# Reading a minibinder's interface with an Rrf2 regulator

The target, an Rrf2 family transcriptional regulator from Gemmatimonadota: MSRTAEHAVRALLYLAVNGPESVKASTIARELGAPANYMSKTLHALASAGILSSRRGPTGGFRLDVDPDRLTLADIIEVVDDPAPKDMCLVGNARCSDRTPCALHGRWKKVSNRVWEPLRSTTLADLLDGAGTTTT

The starting minibinder, 81 residues long: SRLRRYERYIREAVEDILPEMAEALEGGQSLEEVLDWVVDEAFNEIMYKVDDDDEELQELVERELRRRFRRRAERILRRLQ

The predicted pose of the binder on its target:
Amino acid sequence: MSRTAEHAVRALLYLAVNGPESVKASTIARELGAPANYMSKTLHALASAGILSSRRGPTGGFRLDVDPDRLTLADIIEVVDDPAPKDMCLVGNARCSDRTPCALHGRWKKVSNRVWEPLRSTTLADLLDGAGTTTT
Amino acid sequence: SRLRRYERYIREAVEDILPEMAEALEGGQSLEEVLDWVVDEAFNEIMYKVDDDDEELQELVERELRRRFRRRAERILRRLQ
Repeated sequence: MSRTAEHAVRALLYLAVNGPESVKASTIARELGAPANYMSKTLHALASAGILSSRRGPTGGFRLDVDPDRLTLADIIEVVDDPAPKDMCLVGNARCSDRTPCALHGRWKKVSNRVWEPLRSTTLADLLDGAGTTTT
Repeated sequence: SRLRRYERYIREAVEDILPEMAEALEGGQSLEEVLDWVVDEAFNEIMYKVDDDDEELQELVERELRRRFRRRAERILRRLQ
């Protein structure tokens, strides 16, 4: 999982906890310790995908625009990562080439696919409950 | 000079947001509150459009945005007196 995906998940969790009011990009970046340009691109990508909505003005910013029970980690990663890291070779030596075949090459692909399956079933709401977040 | 490459982005962002700033000031919102959100909004708009990792330059852009918005806001406020 990329650093961009990590920031996206953390931003979405922050917005889920601190909603329903919009939160400014600068506030999110500061609270998460993320570089401003990184956060701006991440928030705009999520908004373009319909996961967030954005608004201008004194009460403006970004807010969650989907049901956290229906947003999966796979959904988030596919929006902010391109390509998904699940297809990378573990040894990094070959780009899944037959020139240096080994048993690890094929086995890594199977393991990667099995890791991806839980991402399709884990929702943002699950992360909120699993993090021990107290209800406000 | 380093800001020269950002001049068009800064100018466009300020002009784009200026009507909303004017409306907020005319509506009685405090100068500092209005500056905070217009600067943030313009900065985010610029950062979305550029591929620039230079944090020092990003800080200079944010300071220049605040300086320009404050100048425009003070002009508006004088007119309202």

The target site spans K24 to S26, a stretch from P35 to H44, a loop from R56 to P58, and F62. The binder meets it mainly through helix 2, helped by helix 1 and the loop after helix 2. All structures and binding effects here are computed, and none is measured.

Each candidate is compared with the running best, initially the starting design. Residues belong to the binder unless marked as the target's.

## Helix 2 and its surroundings

Q: What does D40Y+Y48Q do?

A: It is predicted to weaken binding. D40 hydrogen-bonds to target S26 beside the positive K24, and Y48 rests against target H44. The candidate has no reliable pose, so losing the charge or the ring could be responsible.

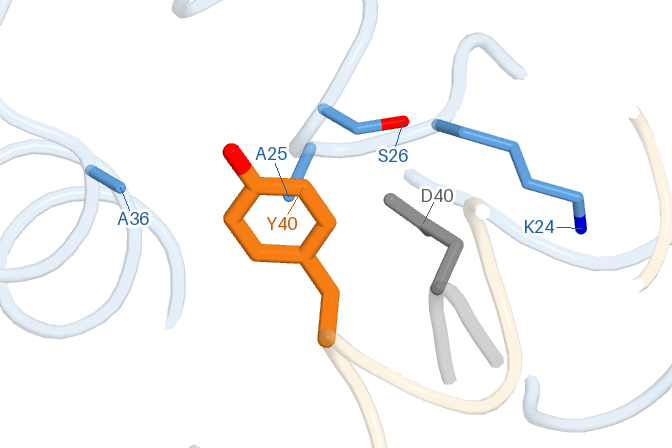
D40Y near target K24 and S26, with old side chains gray, new ones orange and target residues blue. The close-ups each come from a single predicted structure, whose polar contacts are dashed; the text goes by what most predictions agree on, which may be fewer bonds.

Q: How does E41Y+N44Q+Y48F fare?

A: Predicted binding is essentially unchanged, and the running best stays. Y41 still meets target R56, and F48 keeps a ring against target H44. Q44 loses the side-chain hydrogen bonds to target S40 and H44, perhaps offset by new helix 1 contacts with target R56.

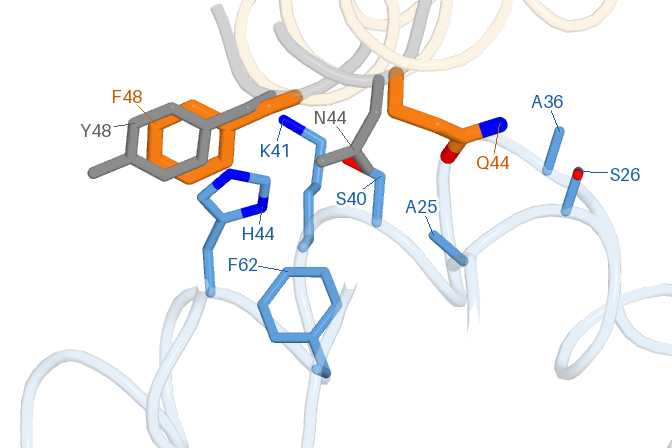
N44Q+Y48F near target S40, K41 and H44.

Q: What about E20L+Q29R+D52P?

A: The set is predicted to weaken binding. E20 lies against target R56, while Q29 and D52 only graze the site. Removing an acid beside arginine is a plausible cost, but no dependable pose emerges.

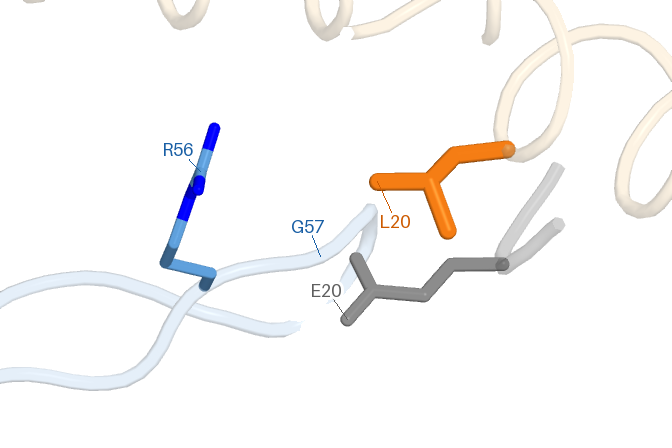
E20L beside target R56 and G57.

Q: What follows from E41R+D52N?

A: Binding is predicted to weaken, and the placement becomes uncertain. E41 in helix 2 adjoins target R56, so an arginine here may be repelled. D52N also removes a negative charge, from the loop.

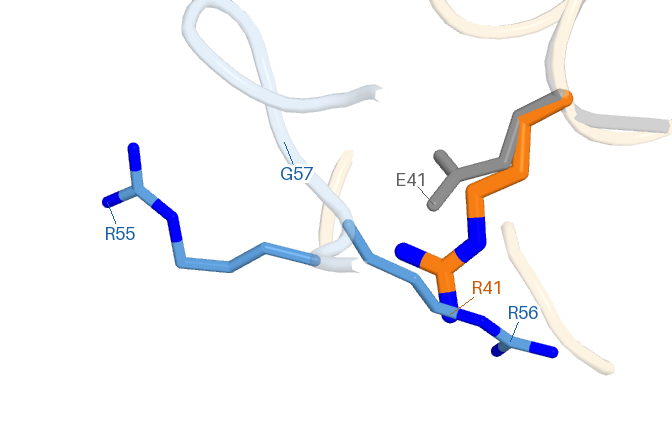
E41R near target R55, R56 and G57.

Q: And I17K+F43L?

A: These edits are predicted to weaken binding, with no trustworthy pose. I17 in helix 1 brushes target R56, where lysine could bring like charges together. Leucine removes the ring that F43 sets against target A36.

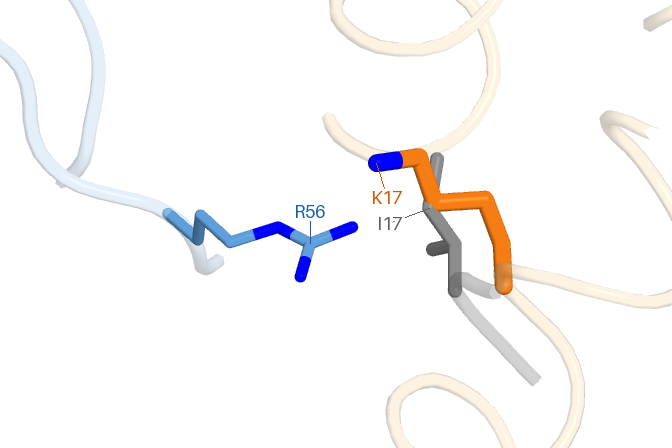
I17K beside target R56.

Q: How does E20R+E41K compare?

A: It too is predicted to weaken binding. Both glutamates flank target R56, and both become positive. Repulsion is a reasonable inference, though the model cannot place the candidate confidently.

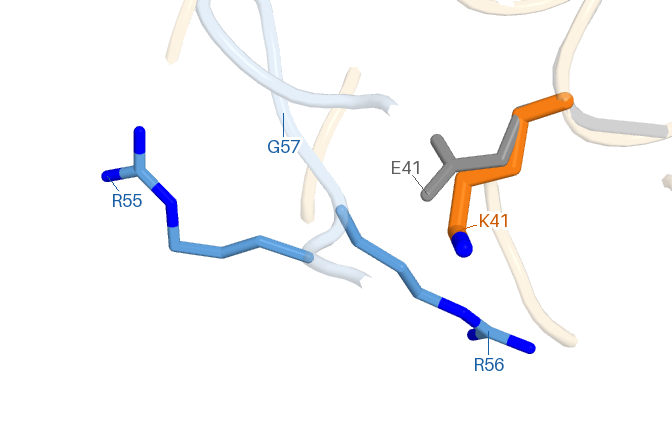
E41K near target R55, R56 and G57.

## The middle of the site and the adjoining loop

Q: What happens with F43Y+N44L+D53L?

A: The combination is predicted to weaken binding and yields no clear pose. Leucine's side chain cannot make N44's hydrogen bonds to target S40 and H44. The edits at F43, by target A36, and the peripheral D53 may also contribute.

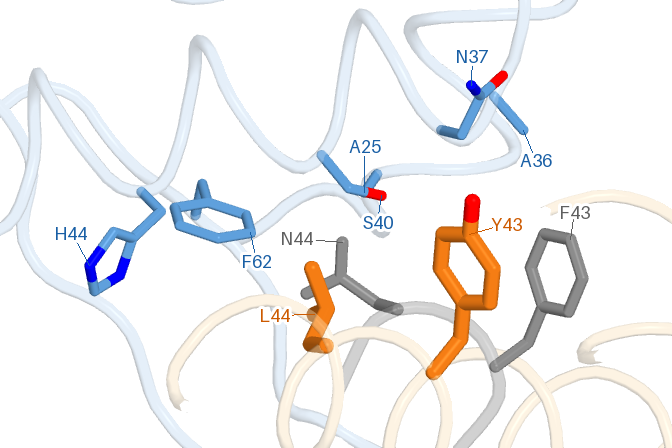
N44L+F43Y near target A36, S40 and H44.

Q: What does N44D+V50T do?

A: It is predicted to strengthen binding greatly and becomes the running best. D44 keeps the hydrogen bonds to target S40 and H44 and adds a backbone bond to that serine. T50 retains valine's backbone bond to target K41. Nearby, M47 and D51 gain backbone bonds to target K41 and N37, respectively. Aspartate is a strong acceptor of asparagine's size and may seat the helix better, though threonine could share the credit.

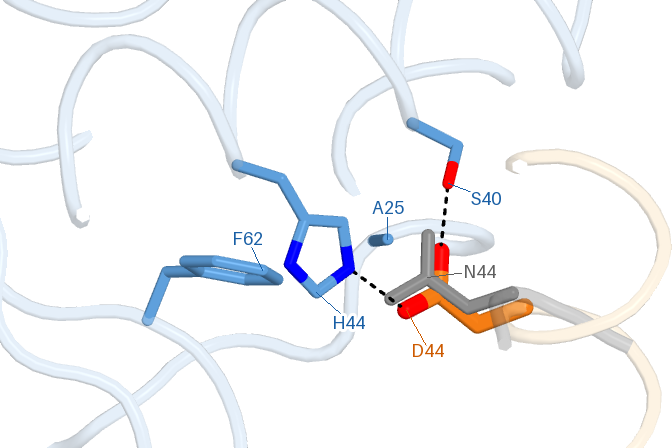
N44D among target A25, S40, H44 and F62.

Q: How about E41A+D44E+K49E?

A: This candidate is predicted to weaken binding. A41 loses glutamate's contact with target R56 and its hydrogen bond to the backbone of target G57. The longer E44 keeps its hydrogen bonds but leaves target A25. Position 49 remains marginal.

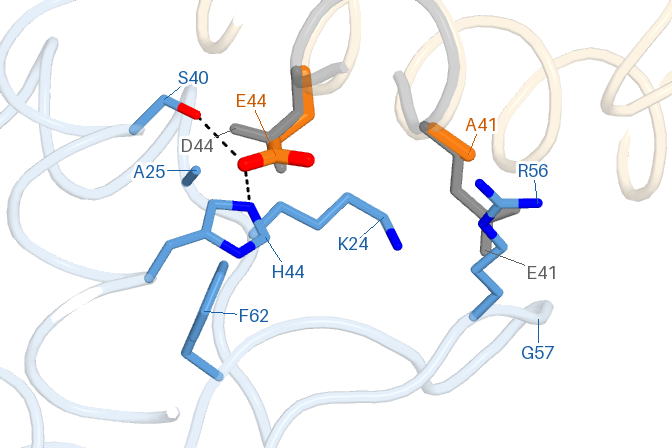
D44E+E41A near target A25, S40, H44, R56 and G57.

Q: What comes of M47F+Y48L?

A: Binding is predicted to weaken sharply, and no credible pose remains. M47 fits against target A36 and N37, and Y48 against target K41 and H44. A rigid ring may suit the first spot poorly, while leucine offers the second less flat surface.

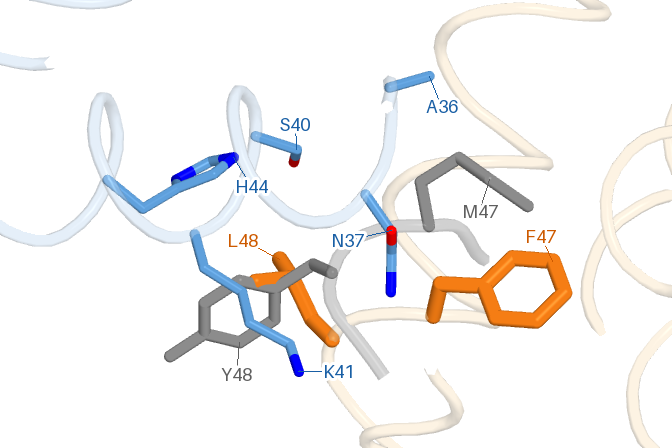
Y48L+M47F near target A36, N37, K41 and H44.

Q: What does Q29R+D44N change?

A: It is predicted to weaken binding greatly. R29 gains contact with target P58, but N44 lacks aspartate's hydrogen bond to target H44. E45's salt bridge and the recently gained backbone bonds of M47 and D51 also vanish. This supports a role for aspartate at 44, although Q29R clouds the comparison.

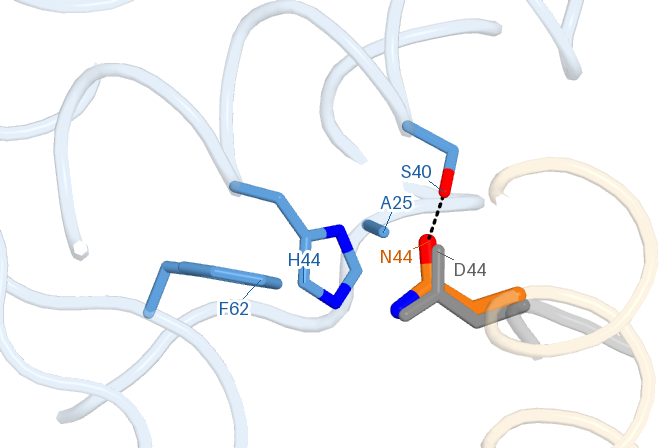
D44N among target A25, S40, H44 and F62.

## The loop and the three helices

Q: Where does D51E+Q58K+E62W lead?

A: The trio is predicted to strengthen binding and is carried forward as the running best. E51 gives up the salt bridge to target K41 but keeps its backbone bond to target N37. From helix 3, K58 now hydrogen-bonds to that asparagine, while W62 only skims target S26. T50 also gains bonds to target N37, as D52 trades its own for contact with target P35. Better pairing with the asparagine's amide may explain the gain, but no edit is isolated.

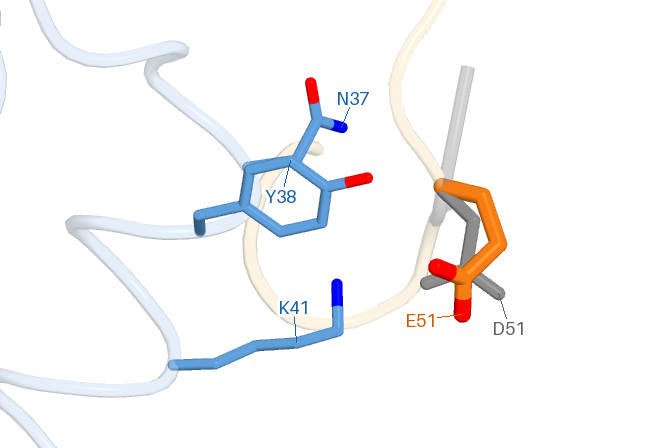
D51E near target N37, Y38 and K41.

Q: What is the effect of D16N+D44H?

A: The pair is predicted to weaken binding substantially, and the binder shifts pose. N16 loses the salt bridge to target R56. The bulkier histidine at 44 touches target H44 but makes none of aspartate's hydrogen bonds.

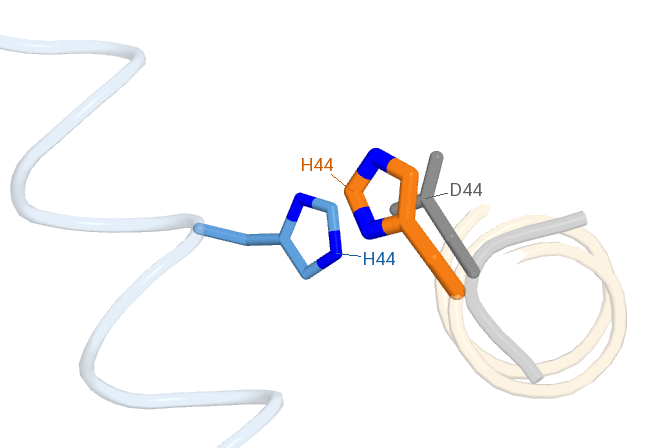
D44H beside target H44.

Q: How does I17A+D40E turn out?

A: It is predicted to weaken binding. E40 keeps its contacts with target K24 and S26, and A17 loses only a faint touch. Yet the D16 and E45 salt bridges to target R56 disappear, as does E51's bond to target N37. The local contacts do not explain these losses.

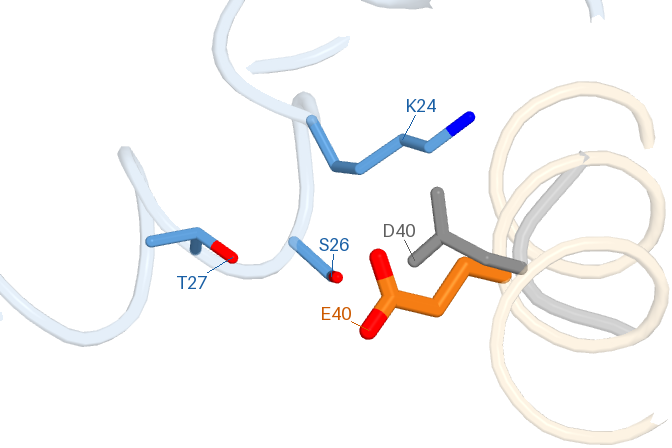
D40E near target K24, S26 and T27.

Q: What about M47Y+Y48F?

A: These edits are predicted to weaken binding markedly, leaving the pose unresolved. Y48F appeared earlier in a neutral combination, so suspicion falls more on tyrosine replacing the flexible methionine beside target A36 and N37.

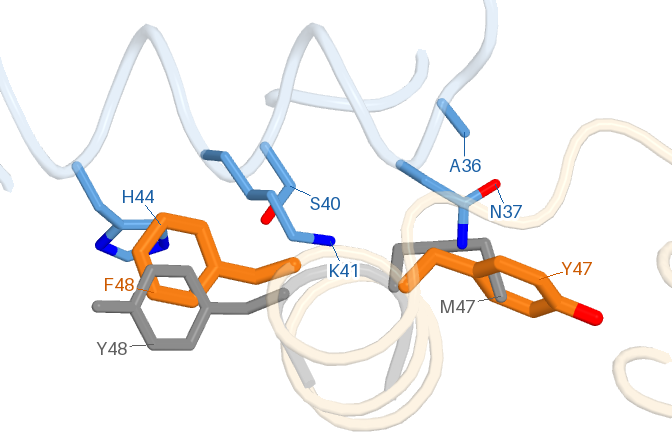
Y48F+M47Y near target A36, N37, K41 and H44.

Q: And E41F+M47F?

A: Binding is predicted to weaken greatly. In a changed pose, F41 leaves target R56 for target A36 and N37, methionine's former partners. F47 finds no lasting contact, again suggesting that a ring fits poorly there.

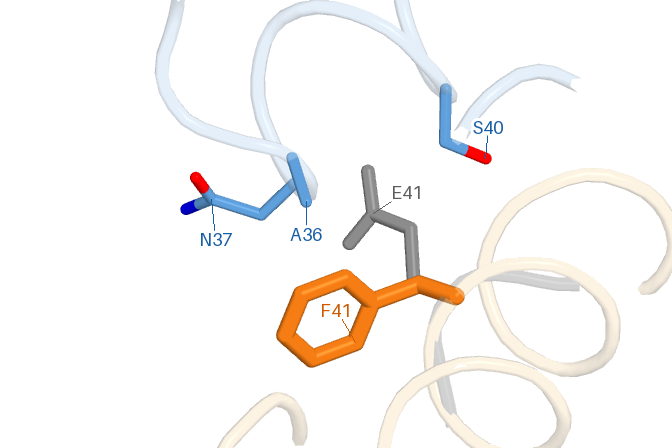
E41F near target A36, N37 and S40.

Q: What does E20R+D44F+M47T do?

A: It is predicted to weaken binding severely, without a convincing pose. It removes the acid now salt-bridged to target R56, the acceptor for target S40 and H44, and methionine's reach toward target A36. Any of these could matter.

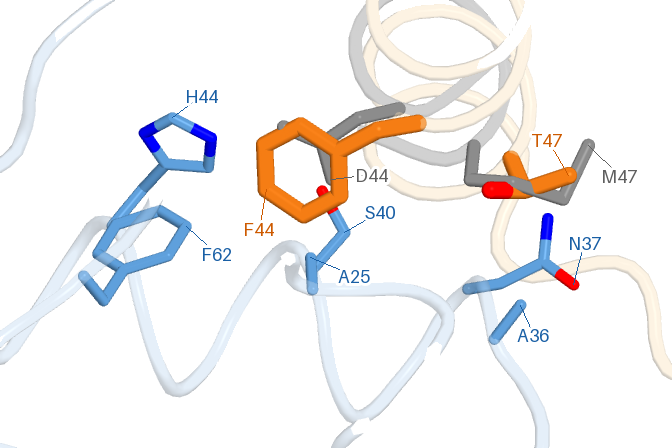
D44F+M47T near target A36, N37, S40 and H44.

Q: How does F43W+T50S+D52Y fare?

A: This set is predicted to weaken binding considerably. W43 reaches target S26, but S50 loses threonine's bonds to target N37, and Y52 leaves target P35 and Y38. M47 and E51 also lose backbone bonds, suggesting that the loop sits less snugly.

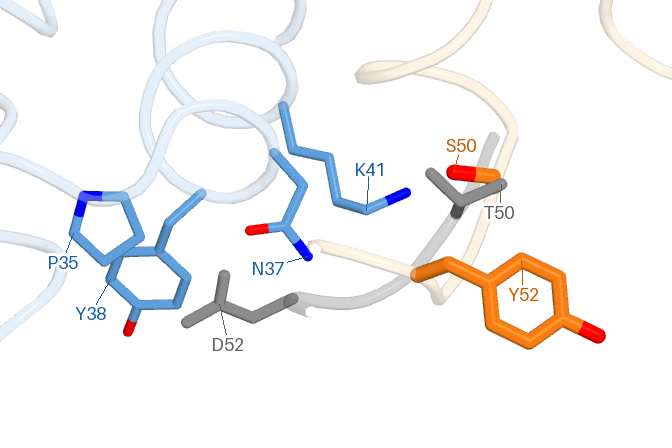
T50S+D52Y near target P35, N37, Y38 and K41.

## The whole interface

The best design carries N44D+V50T+D51E+Q58K+E62W. It has a confidently modelled interface and is predicted to bind far more strongly than the start.

Its sequence: SRLRRYERYIREAVEDILPEMAEALEGGQSLEEVLDWVVDEAFDEIMYKTEDDDEELKELVWRELRRRFRRRAERILRRLQ

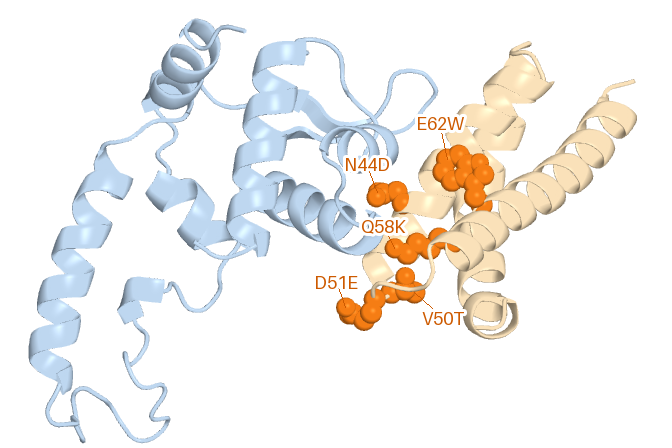
The final complex, with the target pale blue, the binder pale orange and side chains changed from the start as orange spheres.

Because edits come in groups, preferences at single positions are inferences. At the centre, the predictions favor a short acid, D44, bonding to target S40 and H44. Next come flexible M47 against target A36 and N37, and an aromatic ring at 48 against target K41 and H44.

Around target R56, they favor the acids D16, E20, E41 and E45, although tyrosine at 41 is tolerated in one combination. W37 covers target G57 and P58, and D40 meets target K24 and S26. Target N37 suits hydrogen-bonding partners, here T50, K58 and the backbone of E51, while D52 rests by target P35 and Y38.

The predictions argue against positive charges near target R56, bulky or hydrophobic residues at 44, rings at 47, and changes that pull the loop away from target N37.